# Side-chain swaps in a minibinder against a cyanobacterial diphosphokinase

The binder covers two helices and an adjoining loop of 2-amino-4-hydroxy-6-hydroxymethyldihydropteridine diphosphokinase, a folate-pathway enzyme from Cyanobacteriota. This surface combines a hydrophobic patch with acidic side chains on one helix and arginines around the loop. The 68-residue minibinder meets it with two helices. All structures and effects on binding are computed, and none has been tested experimentally.

Target: MNYSPVAIALGSNLGNSFQILAGALEMLDTTLGVRLEKRSSWYLSAPIGPPQPDYINGCAIASTELTPPQFLATLQHIEHQFGRIRTEHWGPRTLDLDLLLYGDLILDTPDLQIPHPRMGERAFVLVPLAEIAPDWVDPVSQLQIQELLKKVDSSGIVLSNDNSRLG

Starting binder: QESEEEKERRERKMRALMRNIKFFAEQREYIKENEDGNDEEAREAIEELEQNIMELFRRLQELQQEGQ

In silico complex, binder last:
Amino acid sequence: MNYSPVAIALGSNLGNSFQILAGALEMLDTTLGVRLEKRSSWYLSAPIGPPQPDYINGCAIASTELTPPQFLATLQHIEHQFGRIRTEHWGPRTLDLDLLLYGDLILDTPDLQIPHPRMGERAFVLVPLAEIAPDWVDPVSQLQIQELLKKVDSSGIVLSNDNSRLG
Amino acid sequence: QESEEEKERRERKMRALMRNIKFFAEQREYIKENEDGNDEEAREAIEELEQNIMELFRRLQELQQEGQ
Repeated sequence: MNYSPVAIALGSNLGNSFQILAGALEMLDTTLGVRLEKRSSWYLSAPIGPPQPDYINGCAIASTELTPPQFLATLQHIEHQFGRIRTEHWGPRTLDLDLLLYGDLILDTPDLQIPHPRMGERAFVLVPLAEIAPDWVDPVSQLQIQELLKKVDSSGIVLSNDNSRLG
Repeated sequence: QESEEEKERRERKMRALMRNIKFFAEQREYIKENEDGNDEEAREAIEELEQNIMELFRRLQELQQEGQ
């Protein structure tokens, strides 16, 4: 079987965010044809606009034999599975999963863009991604992730105090 | 033949599936205890959580069979 490396961004801002994020990574690792290789620490993103609940961000590296559309569909399925988590009344989505990189592939279709078009602008993606894949080359810019990180203001991204698994 | 490393990975995956099954089941029970059973959104959420649980049990059974 032919496996491709994939980079994913994760985010959550409701309720049991760490439990949701950990559960999502476990769902990914237990998916046929997908293997989780690395995960970043969790980071807090400081809001710039109106006051909002804290947003927790991280990244992961997986290896997969799924095609890019199949892998995206897997991420969307996991997002949906965690979309029914309630701690209060019926609320917004509790989990975001983004496909960032798929090997060195460049793909630009109406339904799927790889690399993620906003990756190089988002400190809340680049900080955790550089933690686990600093040397991965962005095929569009030909820059390493650590070089892309130098081009953004990351001052609002801080390591979360709770980087253990939820107990 | 399954190596010790492969067996340990399979067992970790099984425990991860069981944790997520438990989590979805707890959410299902929370909705049943705290929401109106006649509310369409509550009923749909319960059905989707039950589908999640069934899917994970199927995956768990498949992993168990790989070790035999």

Swaps always refer to binder residues. Each design is compared with the parent sequence, the best one up to that point.

## Design 1

K13Q+Q27N, both in helix 1, gives higher predicted affinity. Q13 keeps the contact with target T30 and adds a hydrogen bond to the backbone of target D29. The shorter N27 stays against target I85 but loses a hydrogen bond to the R86 backbone. Binder R9 also pairs with target D29, and binder F24 reaches target M27. These gains plausibly outweigh the loss, and both swaps enter the parent sequence.

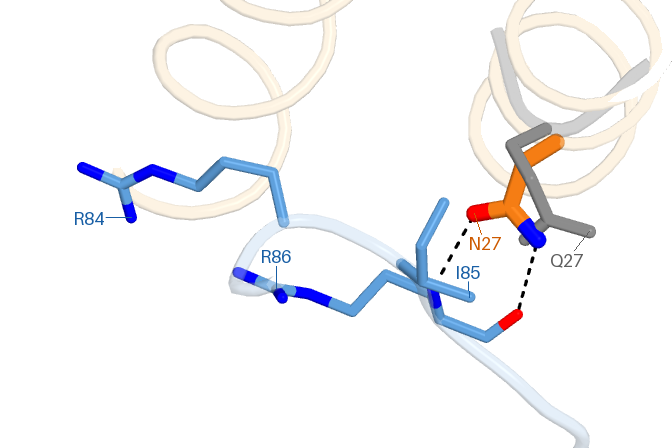
Q27N beside target R84, I85 and R86, with the old side chain gray, the new one orange and target residues blue. The close-ups each come from a single predicted structure, whose polar contacts are dashed; the text follows the consensus of the predictions, so the two can differ.

## Design 2

A16G+F23L, in helix 1, is expected to hurt. Glycine nearly gives up the contact with target E26, while L23 retains target Q19, F82 and I85 but loses I20. Thinner hydrophobic coverage and glycine's poor helix propensity could both contribute. Neither swap is kept.

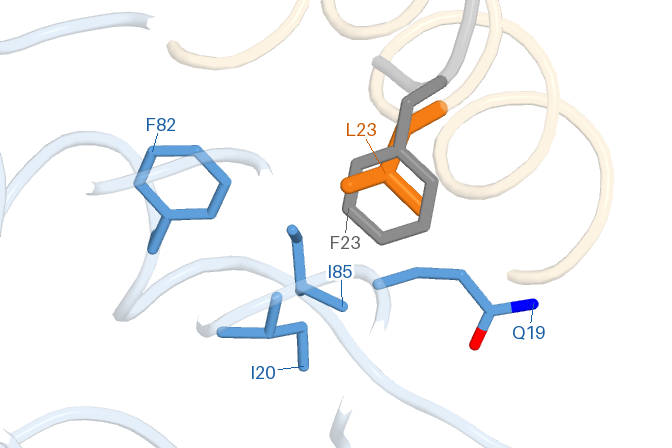
F23L with target Q19, I20, F82 and I85.

## Design 3

With E5L+Y30T, predicted affinity is essentially unchanged. Position 5 in helix 1 has no consistent target contact with either side chain. Further along, T30 gives up the tyrosine's contacts with target R86 and T87 and its hydrogen bond to the E88 backbone, suggesting that these are dispensable here. The parent sequence stays.

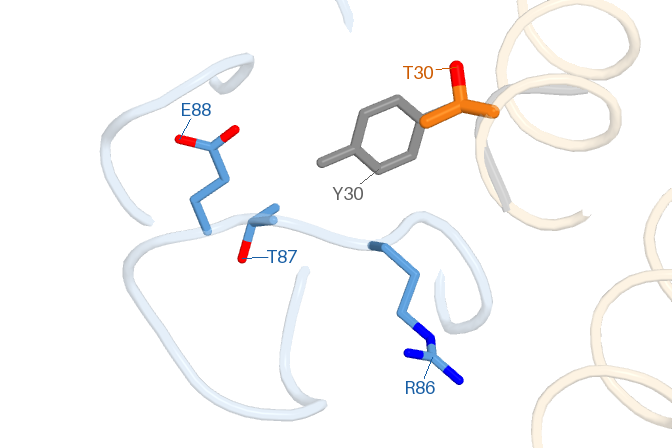
Y30T beside target R86, T87 and E88.

## Design 4

N20Q+F23H+F24Y is expected to be a much weaker binder, and it cannot be placed reliably on the target. In the parent sequence, these helix 1 positions hydrogen-bond to the backbone of target G23 and cover the hydrophobic patch around M27, F82 and I85. Polar ring atoms may be costly to bury there, although no swap is isolated. All are dropped.

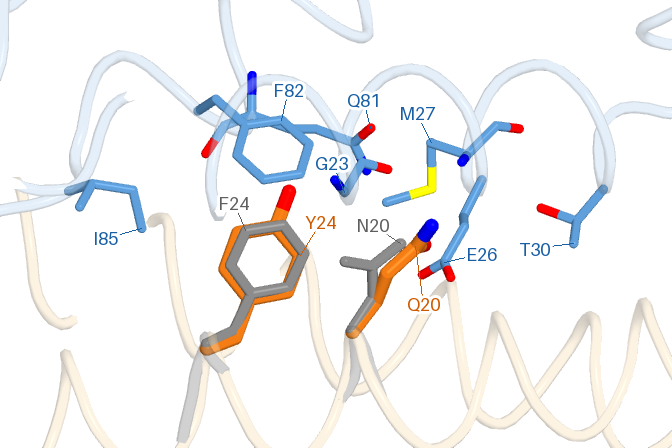
F24Y and N20Q laid onto the parent pose, near target G23, M27, F82 and I85.

## Design 5

The modelled interface deteriorates with A16S+L49I+R59K. Binder S16 still meets target E26, and position 49 remains marginal. The clearest difference lies in helix 2, where K59 only grazes the target and loses arginine's hydrogen bond to the backbone of target T30. That loss may explain the decline, and the parent sequence is retained.

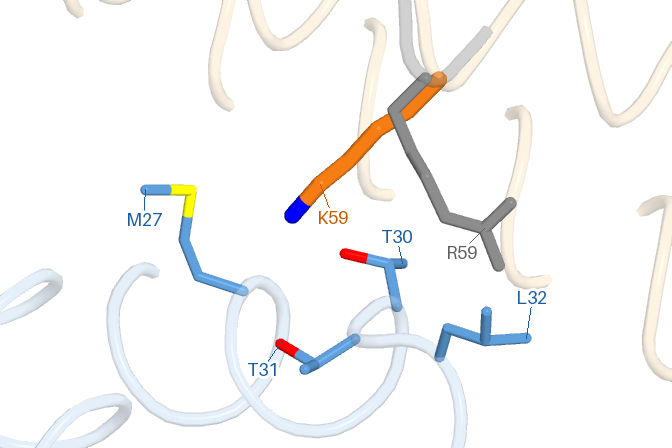
R59K with target M27, T30, T31 and L32.

## Design 6

Predicted affinity is higher for A16F+L17A+A45I. In helix 1, F16 extends from target E26 to D29, while A17 largely withdraws from target T30. In helix 2, I45 adds target R86 to its contact with R84, and binder R12 replaces R9 as the salt-bridge partner of target D29. The larger nonpolar groups probably suit the aliphatic stems of these charged residues. All three swaps are carried forward.

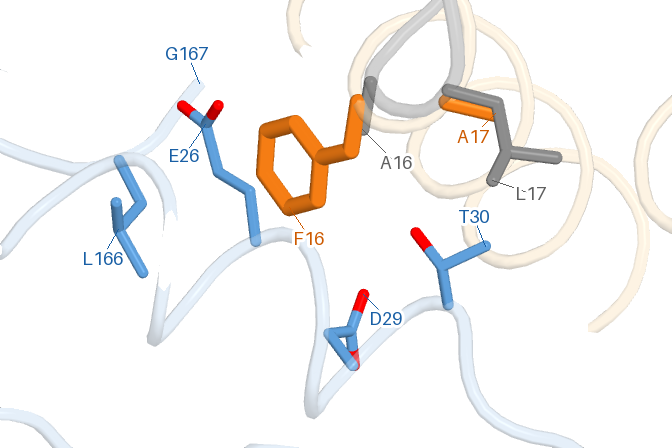
A16F and L17A with target E26, D29, T30, L166 and G167.

## Design 7

E41I+L49I, in helix 2, yields far lower predicted affinity and no dependable binding arrangement. Binder E41 had formed a salt bridge with target R86, whereas L49 only brushed target I85. Removing an acid beside a basic surface may be responsible, but L49I also appeared in the unfavorable design 5. Both are discarded.

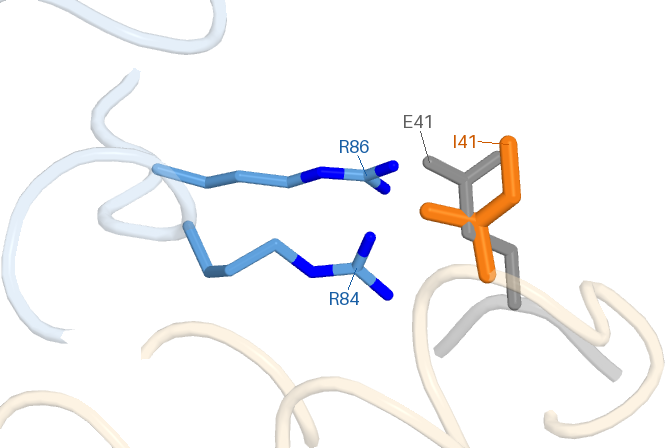
E41I laid onto the parent pose, beside target R84 and R86.

## Design 8

Q13M+F24E is expected to hurt severely, leaving the binder's position uncertain. In helix 1, methionine cannot supply the side-chain hydrogen bond to the backbone of target D29. Glutamate puts a charge where F24 lay against target M27, Q81, F82 and I85, which is the likelier problem. The parent sequence stands.

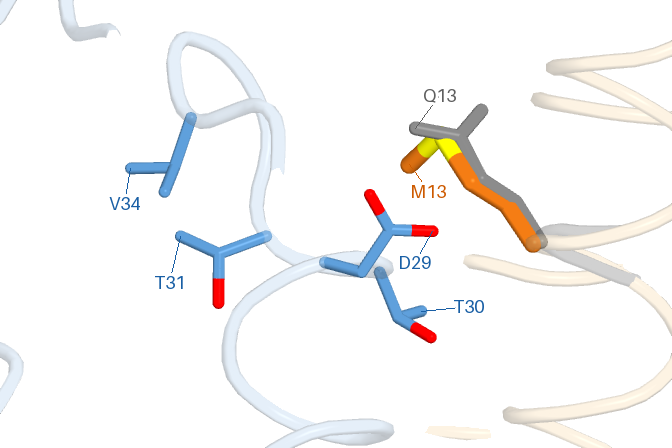
Q13M laid onto the parent pose, near target D29, T30, T31 and V34.

## Design 9

The modelled interface improves with I31V+L49H+N52T. Near the end of helix 1, V31 contacts target W90 as well as R86. In helix 2, H49 rests against target R84 and I85, which leucine hardly engaged, and T52 preserves a hydrogen bond to target Q81. Histidine's polar ring may suit this boundary between charged and nonpolar surface. Some contacts disappear, including the salt bridge from binder E35 to target R86, but the three swaps are adopted together.

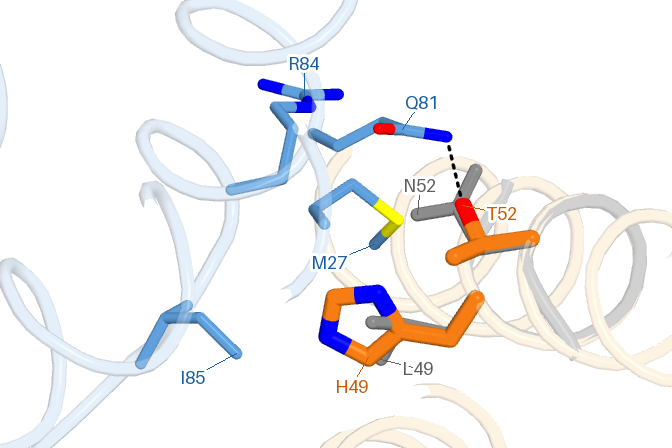
N52T and L49H with target M27, Q81, R84 and I85.

## Design 10

V31L+E41D makes little difference to predicted affinity. Binder L31 keeps target R86 but loses W90, and the shorter D41 no longer forms salt bridges with target R84 and R86. Aspartate remains negative, so charge may matter more here than direct pairing. The parent sequence is unchanged.

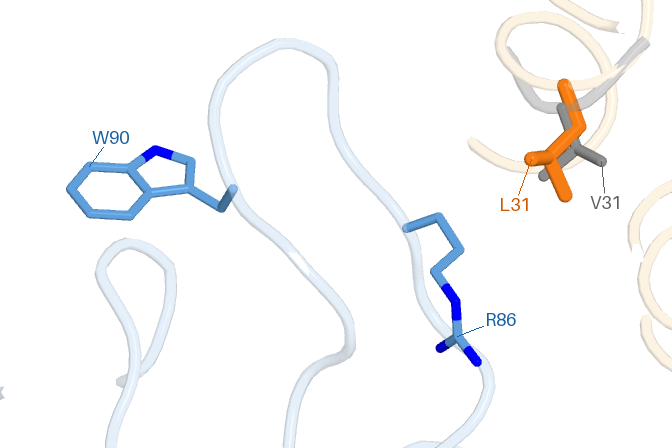
V31L beside target R86 and W90.

## Design 11

Y30G+E48L+H49T is expected to be a far weaker binder. The binder shifts, and none of the new residues holds a lasting contact. Helix 2 loses the hydrogen bond from E48 to target H80, its salt bridge with R84, and the contacts of H49. Since Y30T was tolerated, these losses look more important, though glycine could also destabilize helix 1. The swaps are rejected.

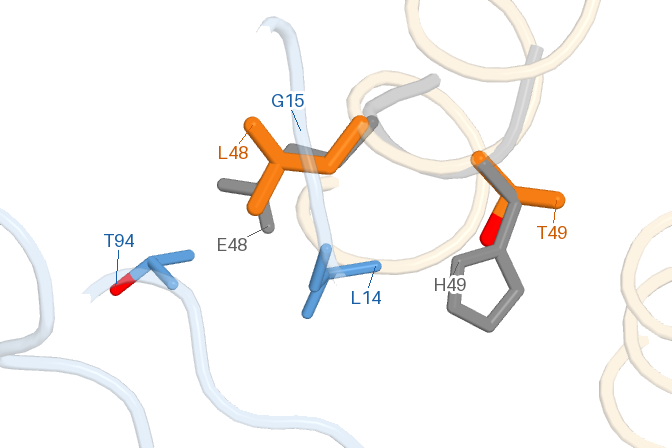
E48L and H49T, with the old binder laid onto the new pose, shown with target L14, G15 and T94.

## Design 12

With R12S+F16Y+F24L, all in helix 1, the modelled interface deteriorates sharply. S12 loses the salt bridge to target D29, although binder R9 takes it up. Y16 lacks the contacts F16 makes with target L166 and G167. L24 retains only a glancing contact with target I85, suggesting that leucine underfills the hydrophobic patch. None is kept.

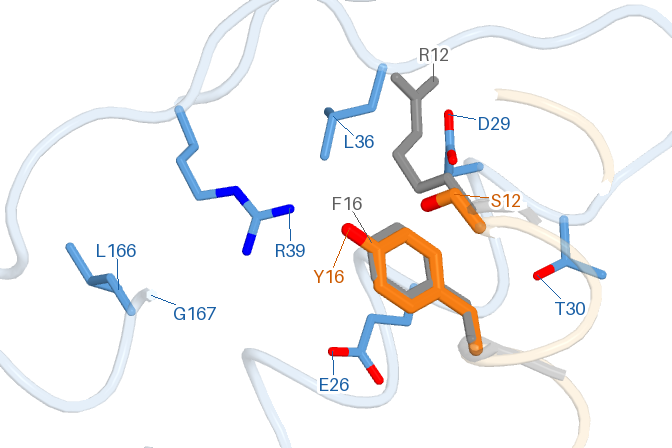
F16Y and R12S with target E26, D29, L166 and G167.

## Design 13

Predicted affinity is much lower for F24L+I45L+L56F, and no trustworthy complex emerges. The swaps remove the ring covering the hydrophobic patch, reshape a helix 2 contact with target R84 and R86, and add bulk beside target M27. F24L is shared with design 12, making it a suspect without isolating it. The parent sequence remains.

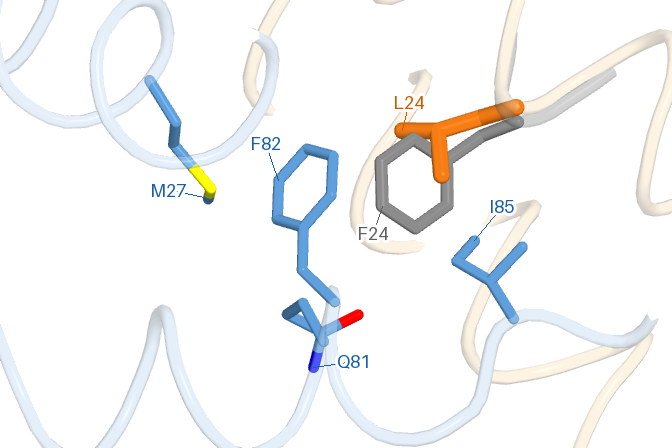
F24L with target M27, Q81, F82 and I85.

## Design 14

R19Y+N27I+E48F is expected to hurt greatly. The binder sits differently, with its Y19 against target T30, I27 against T74 and H77, and F48 against L66 and Q70. Gone are the salt bridges to target E26 and R84 and the hydrogen bond that N27 makes to the R86 backbone in the current parent sequence. These polar links probably help set the orientation. The design is set aside.

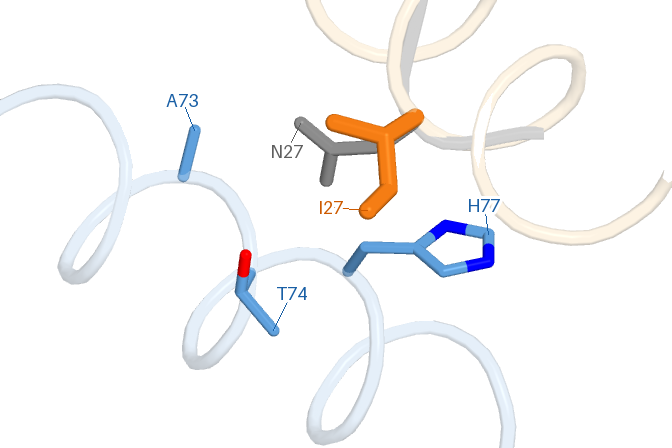
N27I, with the old binder laid onto the new pose, near target A73, T74 and H77.

## Design 15

R12Q+E41V is expected to be a weaker binder. In helix 1, Q12 trades the salt bridge with target D29 for a hydrogen bond, while binder R9 supplies a replacement bridge. In helix 2, V41 loses both the negative charge and the pairing with target R84 and R86. This fits a preference for an acid at 41, though Q12 may contribute. Neither swap is retained.

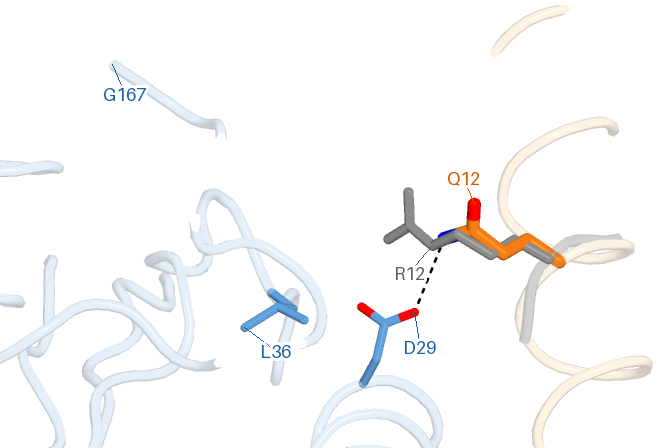
R12Q with target D29, L36 and G167.

## Design 16

F16M+I45K lowers predicted affinity greatly, and the binder's placement is unresolved. Flexible methionine replaces the helix 1 ring that spanned target E26, D29, L166 and G167. Lysine brings positive charge to the helix 2 position facing target R84 and R86, where repulsion is plausible. Both swaps are dropped.

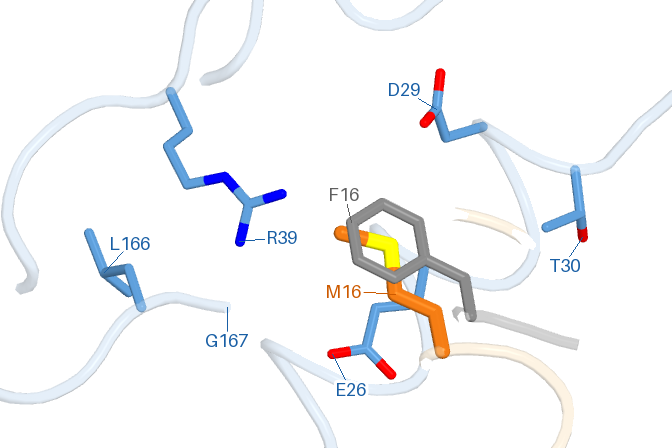
F16M with target E26, D29, L166 and G167.

## Final sequence and interface preferences

Design 9 is the best overall, with far higher predicted affinity than the start and a confidently modelled interface. It carries K13Q+A16F+L17A+Q27N+I31V+A45I+L49H+N52T.

Final binder: QESEEEKERRERQMRFAMRNIKFFAENREYVKENEDGNDEEAREIIEEHEQTIMELFRRLQELQQEGQ

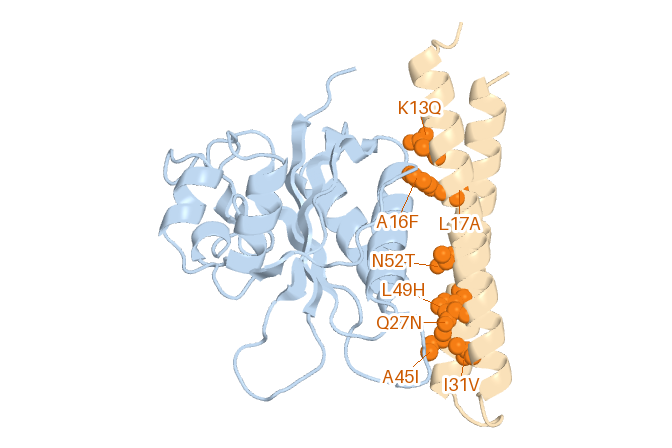
The final complex, with the target pale blue, the binder pale orange and side chains that differ from the start as orange spheres.

Because swaps always come in groups, individual preferences are inferences. The predictions favor phenylalanines at binder positions 23 and 24 over the target patch of M27, F82 and I85, and another at 16 across target E26 and D29. Beside the target's R84 and R86, they favor nonpolar I45, the ring of H49, and acids at 41 and 48.

Around this core, the favored binder has R12 and R19 pairing with target D29 and E26. Its Q13, N20, N27 and R59 hydrogen-bond to the target backbone, and T52 and E55 to target Q81. Binder positions 5, 30 and 31 appear more tolerant. The predictions argue against smaller or more polar side chains at 23 and 24, positive charge at 45, and hydrophobic replacements for the acids facing the target's arginines.